The target was a glycosyltransferase from Eubacteriales.

Target sequence, possibly a single domain: MRSLDMKYSVLMPVYRKENPSYFYRAALSMMKQSVPPDEFVLVCDGPLTEELDAVIRELEETWFEQVKVVRLPENRGI

Starting nanobody, numbered sequentially along the chain: DVQLVESGGGLVQPGGSLRLSCAASGRITSRTSFGWFRQAPGKEREFVVAIRDLVTLEDAVSLEGRFTISRDNAKNTVYLQINSLRPEDTAVYYCASGNLPALDEAYYPDALDYWGQGTLVTVSS

Folding the sequences together gives this model.
Amino acid sequence: MRSLDMKYSVLMPVYRKENPSYFYRAALSMMKQSVPPDEFVLVCDGPLTEELDAVIRELEETWFEQVKVVRLPENRGI
Amino acid sequence: DVQLVESGGGLVQPGGSLRLSCAASGRITSRTSFGWFRQAPGKEREFVVAIRDLVTLEDAVSLEGRFTISRDNAKNTVYLQINSLRPEDTAVYYCASGNLPALDEAYYPDALDYWGQGTLVTVSS
Repeated sequence: MRSLDMKYSVLMPVYRKENPSYFYRAALSMMKQSVPPDEFVLVCDGPLTEELDAVIRELEETWFEQVKVVRLPENRGI
Repeated sequence: DVQLVESGGGLVQPGGSLRLSCAASGRITSRTSFGWFRQAPGKEREFVVAIRDLVTLEDAVSLEGRFTISRDNAKNTVYLQINSLRPEDTAVYYCASGNLPALDEAYYPDALDYWGQGTLVTVSS
């Protein structure tokens, strides 16, 4: 039987060619569901565009307890 | 307080393009969100696009990417670029602003504190 107190983490890769508006809406959908993740980990595969970094700042400010950012060196391929 | 003045509305033909401007003055910060809404005759006011900093929020499903928001911080002006205009885009377009906890709250008109008087866009049929 599933508990109403279920905790889980979501891991989302982000890379330079990601569409910023699409990424923002996908993240909003994740965080606004009825049982949102306890931890939302954004894995940045290399340096991002200024627009993508702005989206990450927006998410960190909105959900600072849940959003974690991991920055990887370029070209790892997640 | 914030004051917003829209301009750039007018009569255009189908398939045309138009750029609306929203000149903002007053207490504006990097956290100020701006949105564009429209209201067609007999319909409720509907969300078009919003911006805060470099982050934009748009209604991709119903507007098919034809509406683009941008901001010139040096001029405290927000723009709405409308492409591929259709008769159903005929409406009064409103600029609005607020200091929202999150940008996605700009989707709701009641969350925004300041509104312009609107500018009419008419697309001929």

Binding was never measured, and every structure and effect described here came from computational prediction.

The first step was Leu54Met/Thr56Val/Asp104Ile. In the nanobody's CDR2, Leu54 lay against target Glu50 and Ala54, and Thr56 hydrogen-bonded to target Ser21. In CDR3, Asp104 formed a salt bridge with target Lys32, touched target Leu28 and made a backbone hydrogen bond to target Tyr24. The variant was predicted to bind far more weakly and was discarded. It could not be placed reliably on the target, perhaps because valine and isoleucine cannot supply the polar side-chain interactions they displaced.

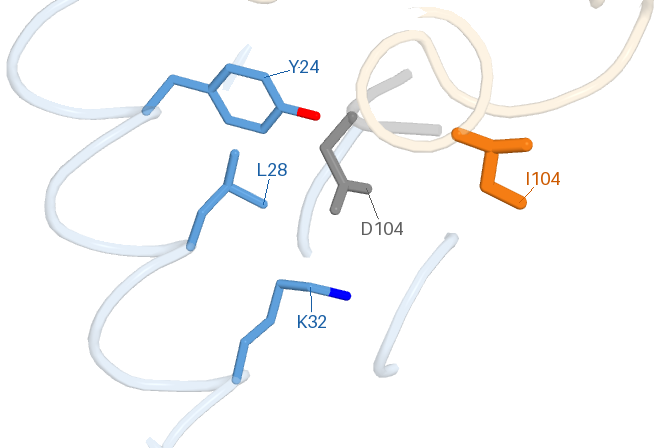
Asp104Ile overlaid on the earlier pose near target Tyr24, Leu28 and Lys32, with the old side chain gray, the new one orange and target residues blue. Each close-up shows one of several predicted models, with close polar atoms joined by dashes; a bond that most other predictions lack is treated as absent in the text.

Thr56Lys/Ala102Leu replaced the same threonine and a CDR3 alanine that rested on target Thr62. The pair outperformed the starting design in silico and became the parent sequence. Lys56 only grazed target Tyr24, whereas Leu102 lay against target Tyr24 and Glu58 and made backbone hydrogen bonds to both. Binder Arg52 gained a salt bridge to target Glu61, and binder Leu103 moved from target Tyr24 to Trp63. The larger leucine may have seated CDR3 better, although neither edit was tested alone.

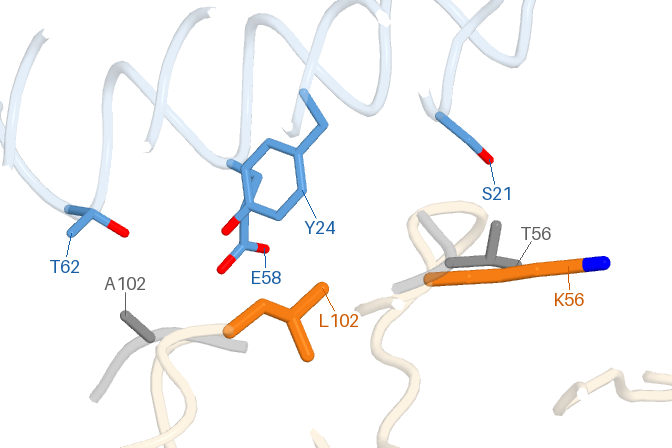
Ala102Leu and Thr56Lys with target Ser21, Tyr24, Glu58 and Thr62.

In Leu54Phe/Leu103Thr, the first leucine had contacted target Glu50, Glu51 and Ala54, and the second target Thr62 and Trp63. Predicted affinity was much lower, and the parent sequence was retained. The model found no dependable binding mode. A rigid ring may have fitted poorly against the target helix, while threonine offered less nonpolar surface than leucine.

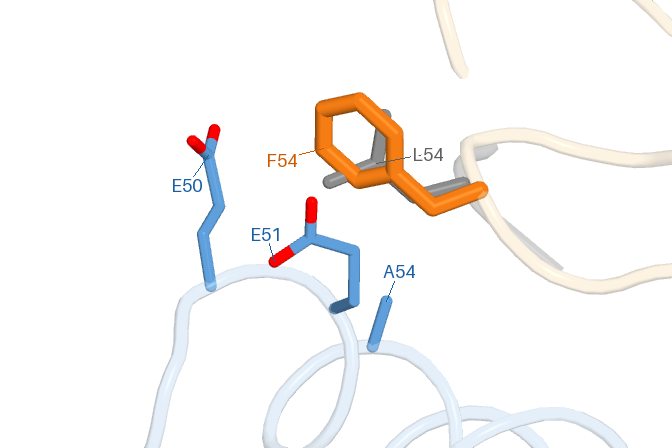
Leu54Phe with target Glu50, Glu51 and Ala54.

Asp104Glu/Glu105Pro altered two acidic CDR3 residues. At this stage Asp104 only brushed target Lys32, and Glu105 held the salt bridge to it. The combination was predicted to be strongly deleterious and was dropped. The complex became uncertain, plausibly because proline removed the charge partner and constrained the loop backbone.

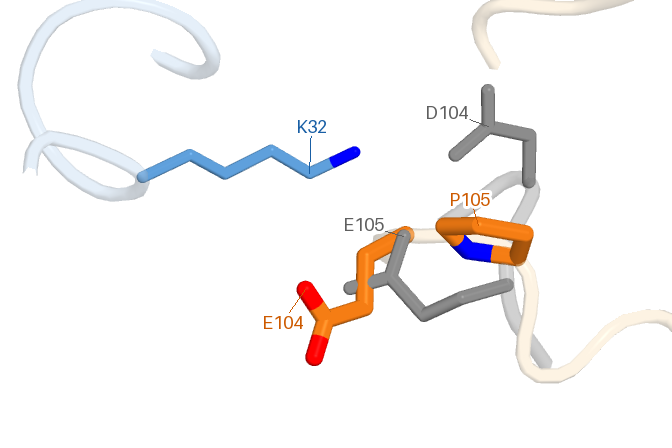
Asp104Glu and Glu105Pro overlaid on the earlier pose beside target Lys32.

Next came Arg31Tyr/Leu102Lys/Glu105Gln. Arg31, in CDR1, formed salt bridges with target Glu58 and Glu61, Leu102 lay against target Tyr24 and Glu58, and Glu105 paired with target Lys32. This variant ranked far worse and was set aside. No trustworthy interface emerged, and the removal of charges that complemented both an acidic and a basic patch was a likely contributor.

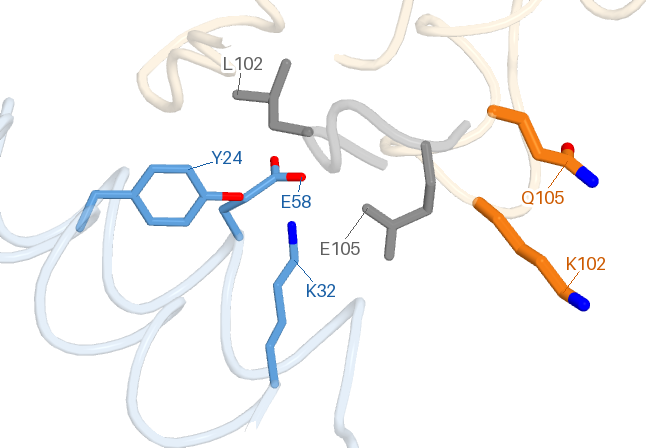
Leu102Lys and Glu105Gln overlaid on the earlier pose near target Tyr24, Lys32 and Glu58.

Val55Leu/Pro101Arg changed a CDR2 valine nestled among target Tyr24, Ala54, Val55 and Glu58, and a CDR3 proline in marginal contact with target Glu58 and Thr62. The design was predicted to bind more weakly, so the parent sequence stood. The nanobody shifted: Leu55 no longer reached target Ala54, and Arg101 merely skimmed target Thr62. Binder Asp59 gained a salt bridge to target Arg25, but binder Arg52 lost its bridge to target Glu61. The longer leucine may have pushed CDR2 out of a snug fit.

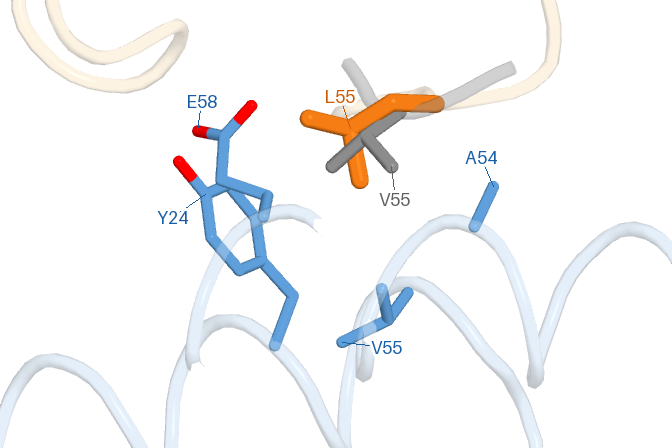
Val55Leu with target Tyr24, Ala54, Val55 and Glu58.

Leu54Ala/Glu58Trp involved the leucine contacting target Glu50, Glu51 and Ala54, and the binder's own Glu58, a CDR2 residue that scarcely reached target Arg25. It underperformed badly in silico and was not kept. Its position on the target was unresolved. Alanine would have given up most of the leucine's contact surface, and tryptophan may have been too bulky.

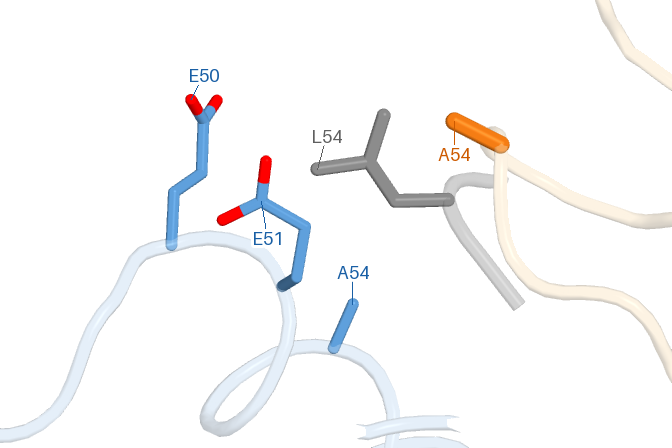
Leu54Ala overlaid on the earlier pose near target Glu50, Glu51 and Ala54.

Leu54Tyr/Leu103Asp revisited that leucine, together with the one lying against target Thr62 and Trp63. Much weaker binding was predicted, and the parent sequence was unchanged. Again the model could not settle on a complex. Aspartate would have brought negative charge close to an acidic helix, and tyrosine may have shared phenylalanine's difficulty in fitting.

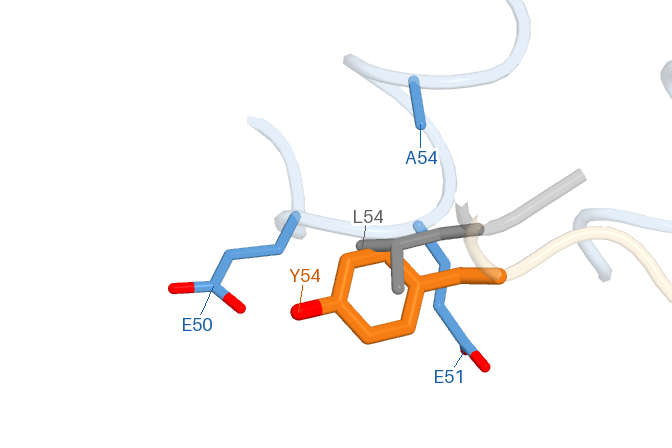
Leu54Tyr with target Glu50, Glu51 and Ala54.

The following step was Arg52Lys/Glu58Leu/Leu102Ser. Arg52, in CDR2, bridged target Glu58 and Glu61, binder Glu58 lay at the margin of target Arg25, and Leu102 contacted target Tyr24 and Glu58. The variant was predicted to bind more tightly and became the parent sequence. Lys52 preserved both salt bridges, Leu58 settled against target Ser21 and Tyr22, and Ser102 hydrogen-bonded to target Thr62. Binder Leu63 also reached target Tyr22 and Arg25, and binder Leu103 returned from target Trp63 to Tyr24. Broader nonpolar contact with charge pairing intact could explain the gain, though the edits could not be credited separately.

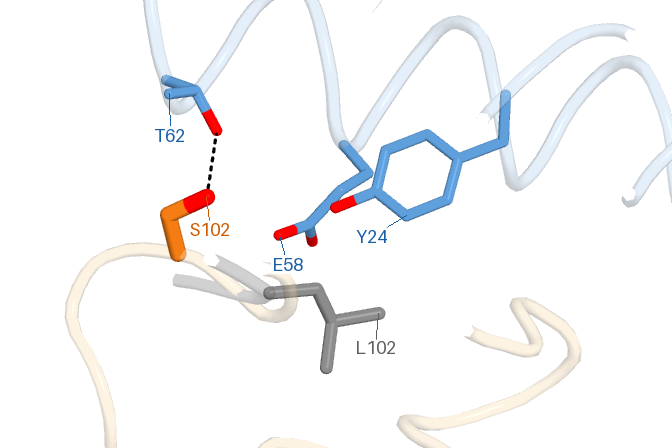
Leu102Ser with target Tyr24, Glu58 and Thr62.

Leu58Arg/Leu103Ile/Asp104Asn exchanged the new leucine at target Ser21 and Tyr22, along with two CDR3 residues. Leu103 touched target Tyr24 and made a backbone hydrogen bond to target Glu58, while Asp104 again engaged target Tyr24, Leu28 and Lys32. The result ranked far worse and was rejected. No reliable contacts could be assigned, but asparagine cannot form a salt bridge, and arginine may have been repelled by nearby target Arg25.

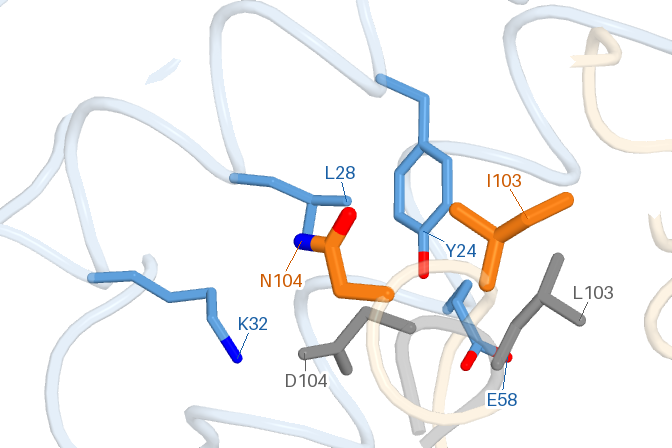
Asp104Asn and Leu103Ile overlaid on the earlier pose near target Tyr24, Leu28, Lys32 and Glu58.

The same three residues, with the same contacts, were replaced in Leu58Phe/Leu103Met/Asp104Glu. Predicted affinity fell steeply, and these edits were also abandoned. The binding mode was indeterminate even though hydrophobicity and charge were conserved, which suggested that side-chain length or shape mattered at one or more of these positions.

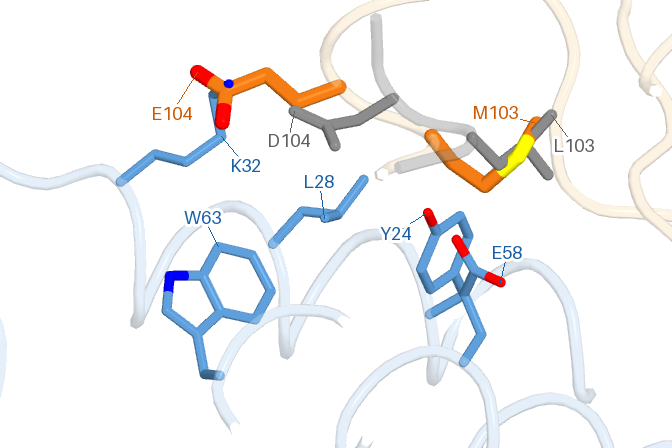
Asp104Glu and Leu103Met overlaid on the earlier pose near target Tyr24, Leu28, Lys32, Glu58 and Trp63.

Lys52Ile/Val55Ser changed the lysine paired with target Glu58 and Glu61 and the valine seated against target Tyr24, Ala54 and Val55. The pair was predicted to be highly deleterious, leaving the parent sequence in place. The model gave no credible complex, probably because a charge had been removed from beside the glutamates and a hydroxyl introduced into a nonpolar patch.

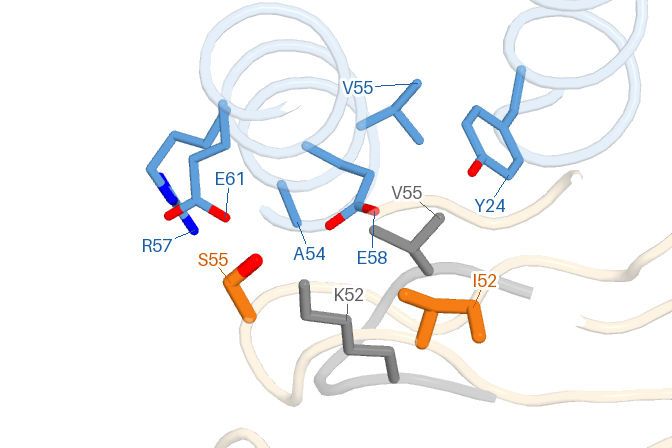
Val55Ser and Lys52Ile overlaid on the earlier pose near target Tyr24, Ala54, Val55, Arg57, Glu58 and Glu61.

In Arg31Leu/Val55Gly/Leu58Gly, the arginine by now only grazed target Glu61, the valine occupied that nonpolar patch, and the leucine covered target Ser21 and Tyr22. The design underperformed by a wide margin in silico and went no further. It lacked a well-defined placement, as might be expected if two glycines both stripped away contact surface and loosened CDR2.

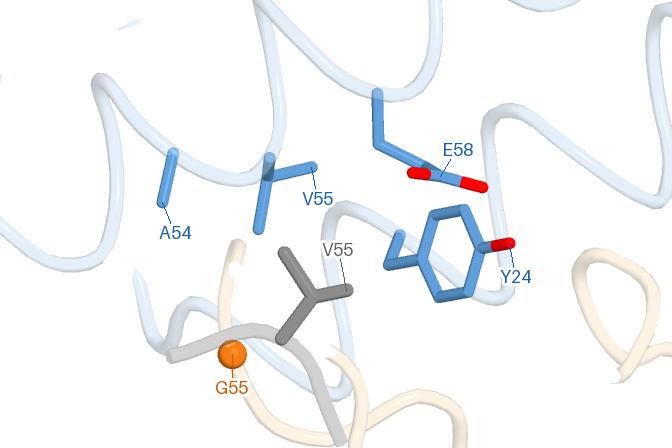
Val55Gly overlaid on the earlier pose near target Tyr24, Ala54, Val55 and Glu58.

Lys56Ile/Ser102His replaced a lysine in faint contact with target Ser21 and Tyr24 and the serine hydrogen-bonded to target Thr62. Predicted affinity was higher, and this became the parent sequence. Ile56 lay against target Ser21, and His102 stayed against target Thr62 without the hydrogen bond. Binder Leu58 and the backbone of binder Asp59 gained contacts with target Arg25, while binder Leu63 lost its contacts with target Tyr22 and Arg25. A closer fit of CDR2 may have been responsible, but the two edits were not separated.

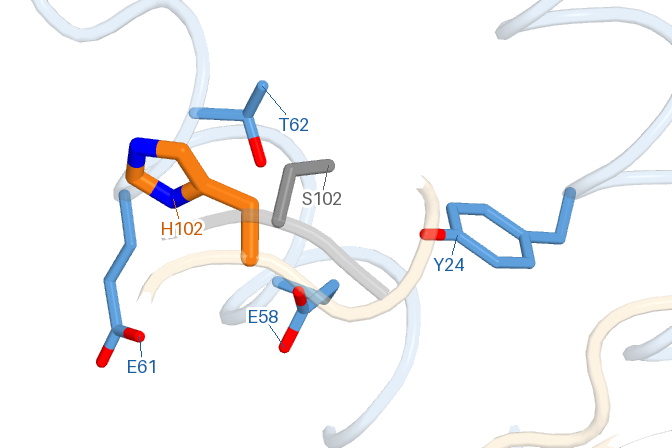
Ser102His with target Tyr24, Glu58, Glu61 and Thr62.

Lys52Asn/Val55Leu altered the lysine, now bridging only target Glu58, and the valine against target Tyr24, Ala54 and Val55. The variant was predicted to bind much more weakly and was not adopted. Its interface could not be modelled with confidence. Loss of the salt bridge may have compounded the crowding suspected earlier for leucine at position 55.

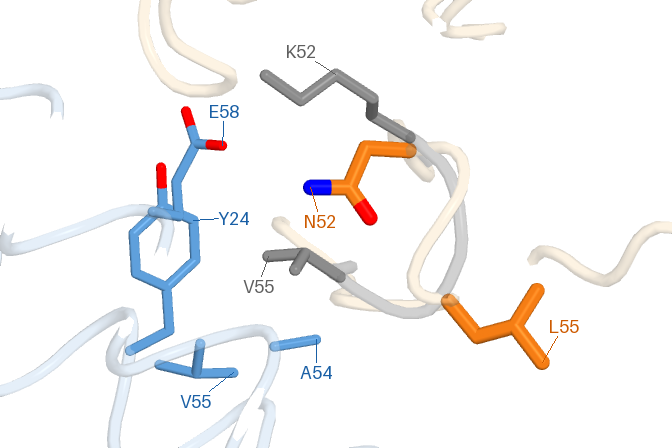
Val55Leu and Lys52Asn overlaid on the earlier pose near target Tyr24, Ala54, Val55 and Glu58.

For Ile56Lys/His102Asp/Asp104Glu, the outgoing residues touched target Ser21, target Thr62, and target Leu28 and Lys32, respectively. The combination ranked far worse, and the parent sequence was kept. No convincing complex was obtained. Since Lys56 had been tolerated before, likelier causes were an aspartate near target Glu58 and Glu61 or the longer acid at position 104.

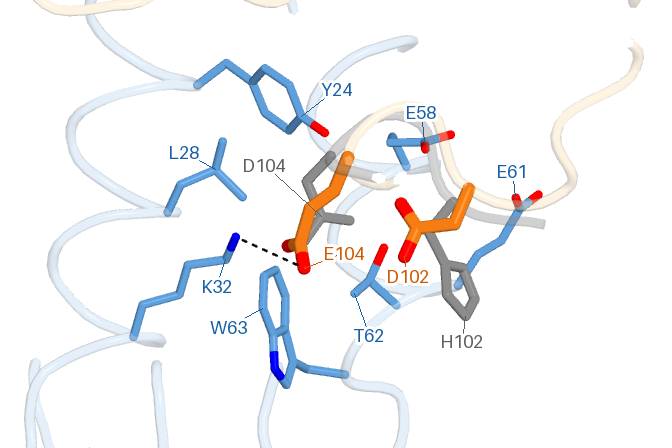
Asp104Glu and His102Asp with target Tyr24, Leu28, Lys32, Glu58, Glu61, Thr62 and Trp63.

Ile56Thr/Leu57Trp changed adjacent CDR2 residues that rested on target Ser21 and Tyr24, respectively. It was predicted to be strongly deleterious and was discarded. Trp57 spread across target Tyr24, Arg25 and Leu28, but Thr56 made only glancing contacts, and binder Leu58 lost its side-chain packing with target Ser21, Tyr22 and Arg25. The large ring may have won its contacts by displacing its neighbor.

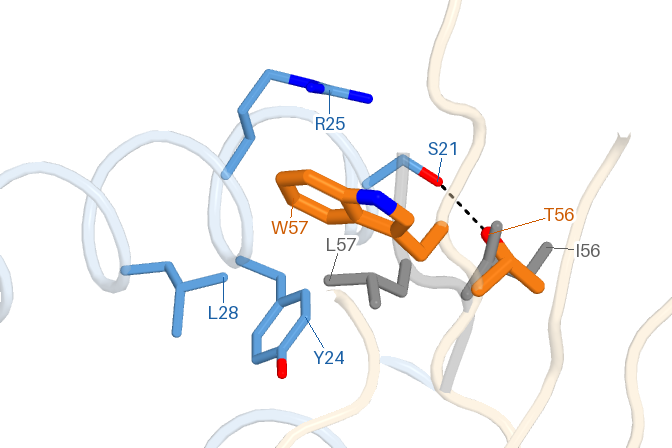
Leu57Trp and Ile56Thr with target Ser21, Tyr24, Arg25 and Leu28.

The best design overall therefore carried Arg52Lys/Thr56Ile/Glu58Leu/Ala102His. It ranked far better than the starting nanobody, and its interface was predicted with confidence.

Final sequence: DVQLVESGGGLVQPGGSLRLSCAASGRITSRTSFGWFRQAPGKEREFVVAIKDLVILLDAVSLEGRFTISRDNAKNTVYLQINSLRPEDTAVYYCASGNLPHLDEAYYPDALDYWGQGTLVTVSS

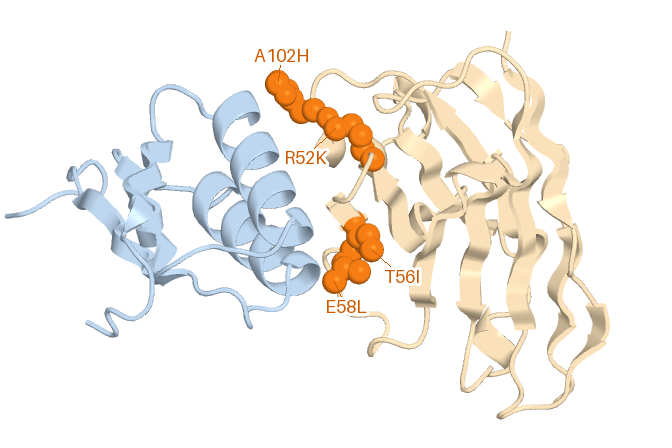
The final complex, with the target pale blue, the binder pale orange and side chains that differ from the start shown as orange spheres.

Taken together, the predictions favored a run of aliphatic CDR2 side chains against the target's helices: Leu54 at target Glu50, Glu51 and Ala54; a compact Val55 at target Tyr24, Ala54 and Val55; Ile56 at target Ser21; Leu57 at target Tyr24; and Leu58 at target Ser21, Tyr22 and Arg25. In CDR3 they favored Leu103 against target Tyr24 and an uncharged residue at position 102, where alanine, leucine, serine and histidine were all accommodated. Complementary charges flanked these contacts, with lysine or arginine at position 52 facing target Glu58 and the short acid Asp104 facing target Lys32.

The predictions disfavored aromatic rings at binder positions 54, 57 and 58, shrinking Leu54 or Val55, lengthening Val55, placing acids at 102 or 103, neutralizing position 52, and replacing Asp104, even with glutamate. Because every step combined edits, these preferences were inferred from patterns across variants and were not established for any single residue.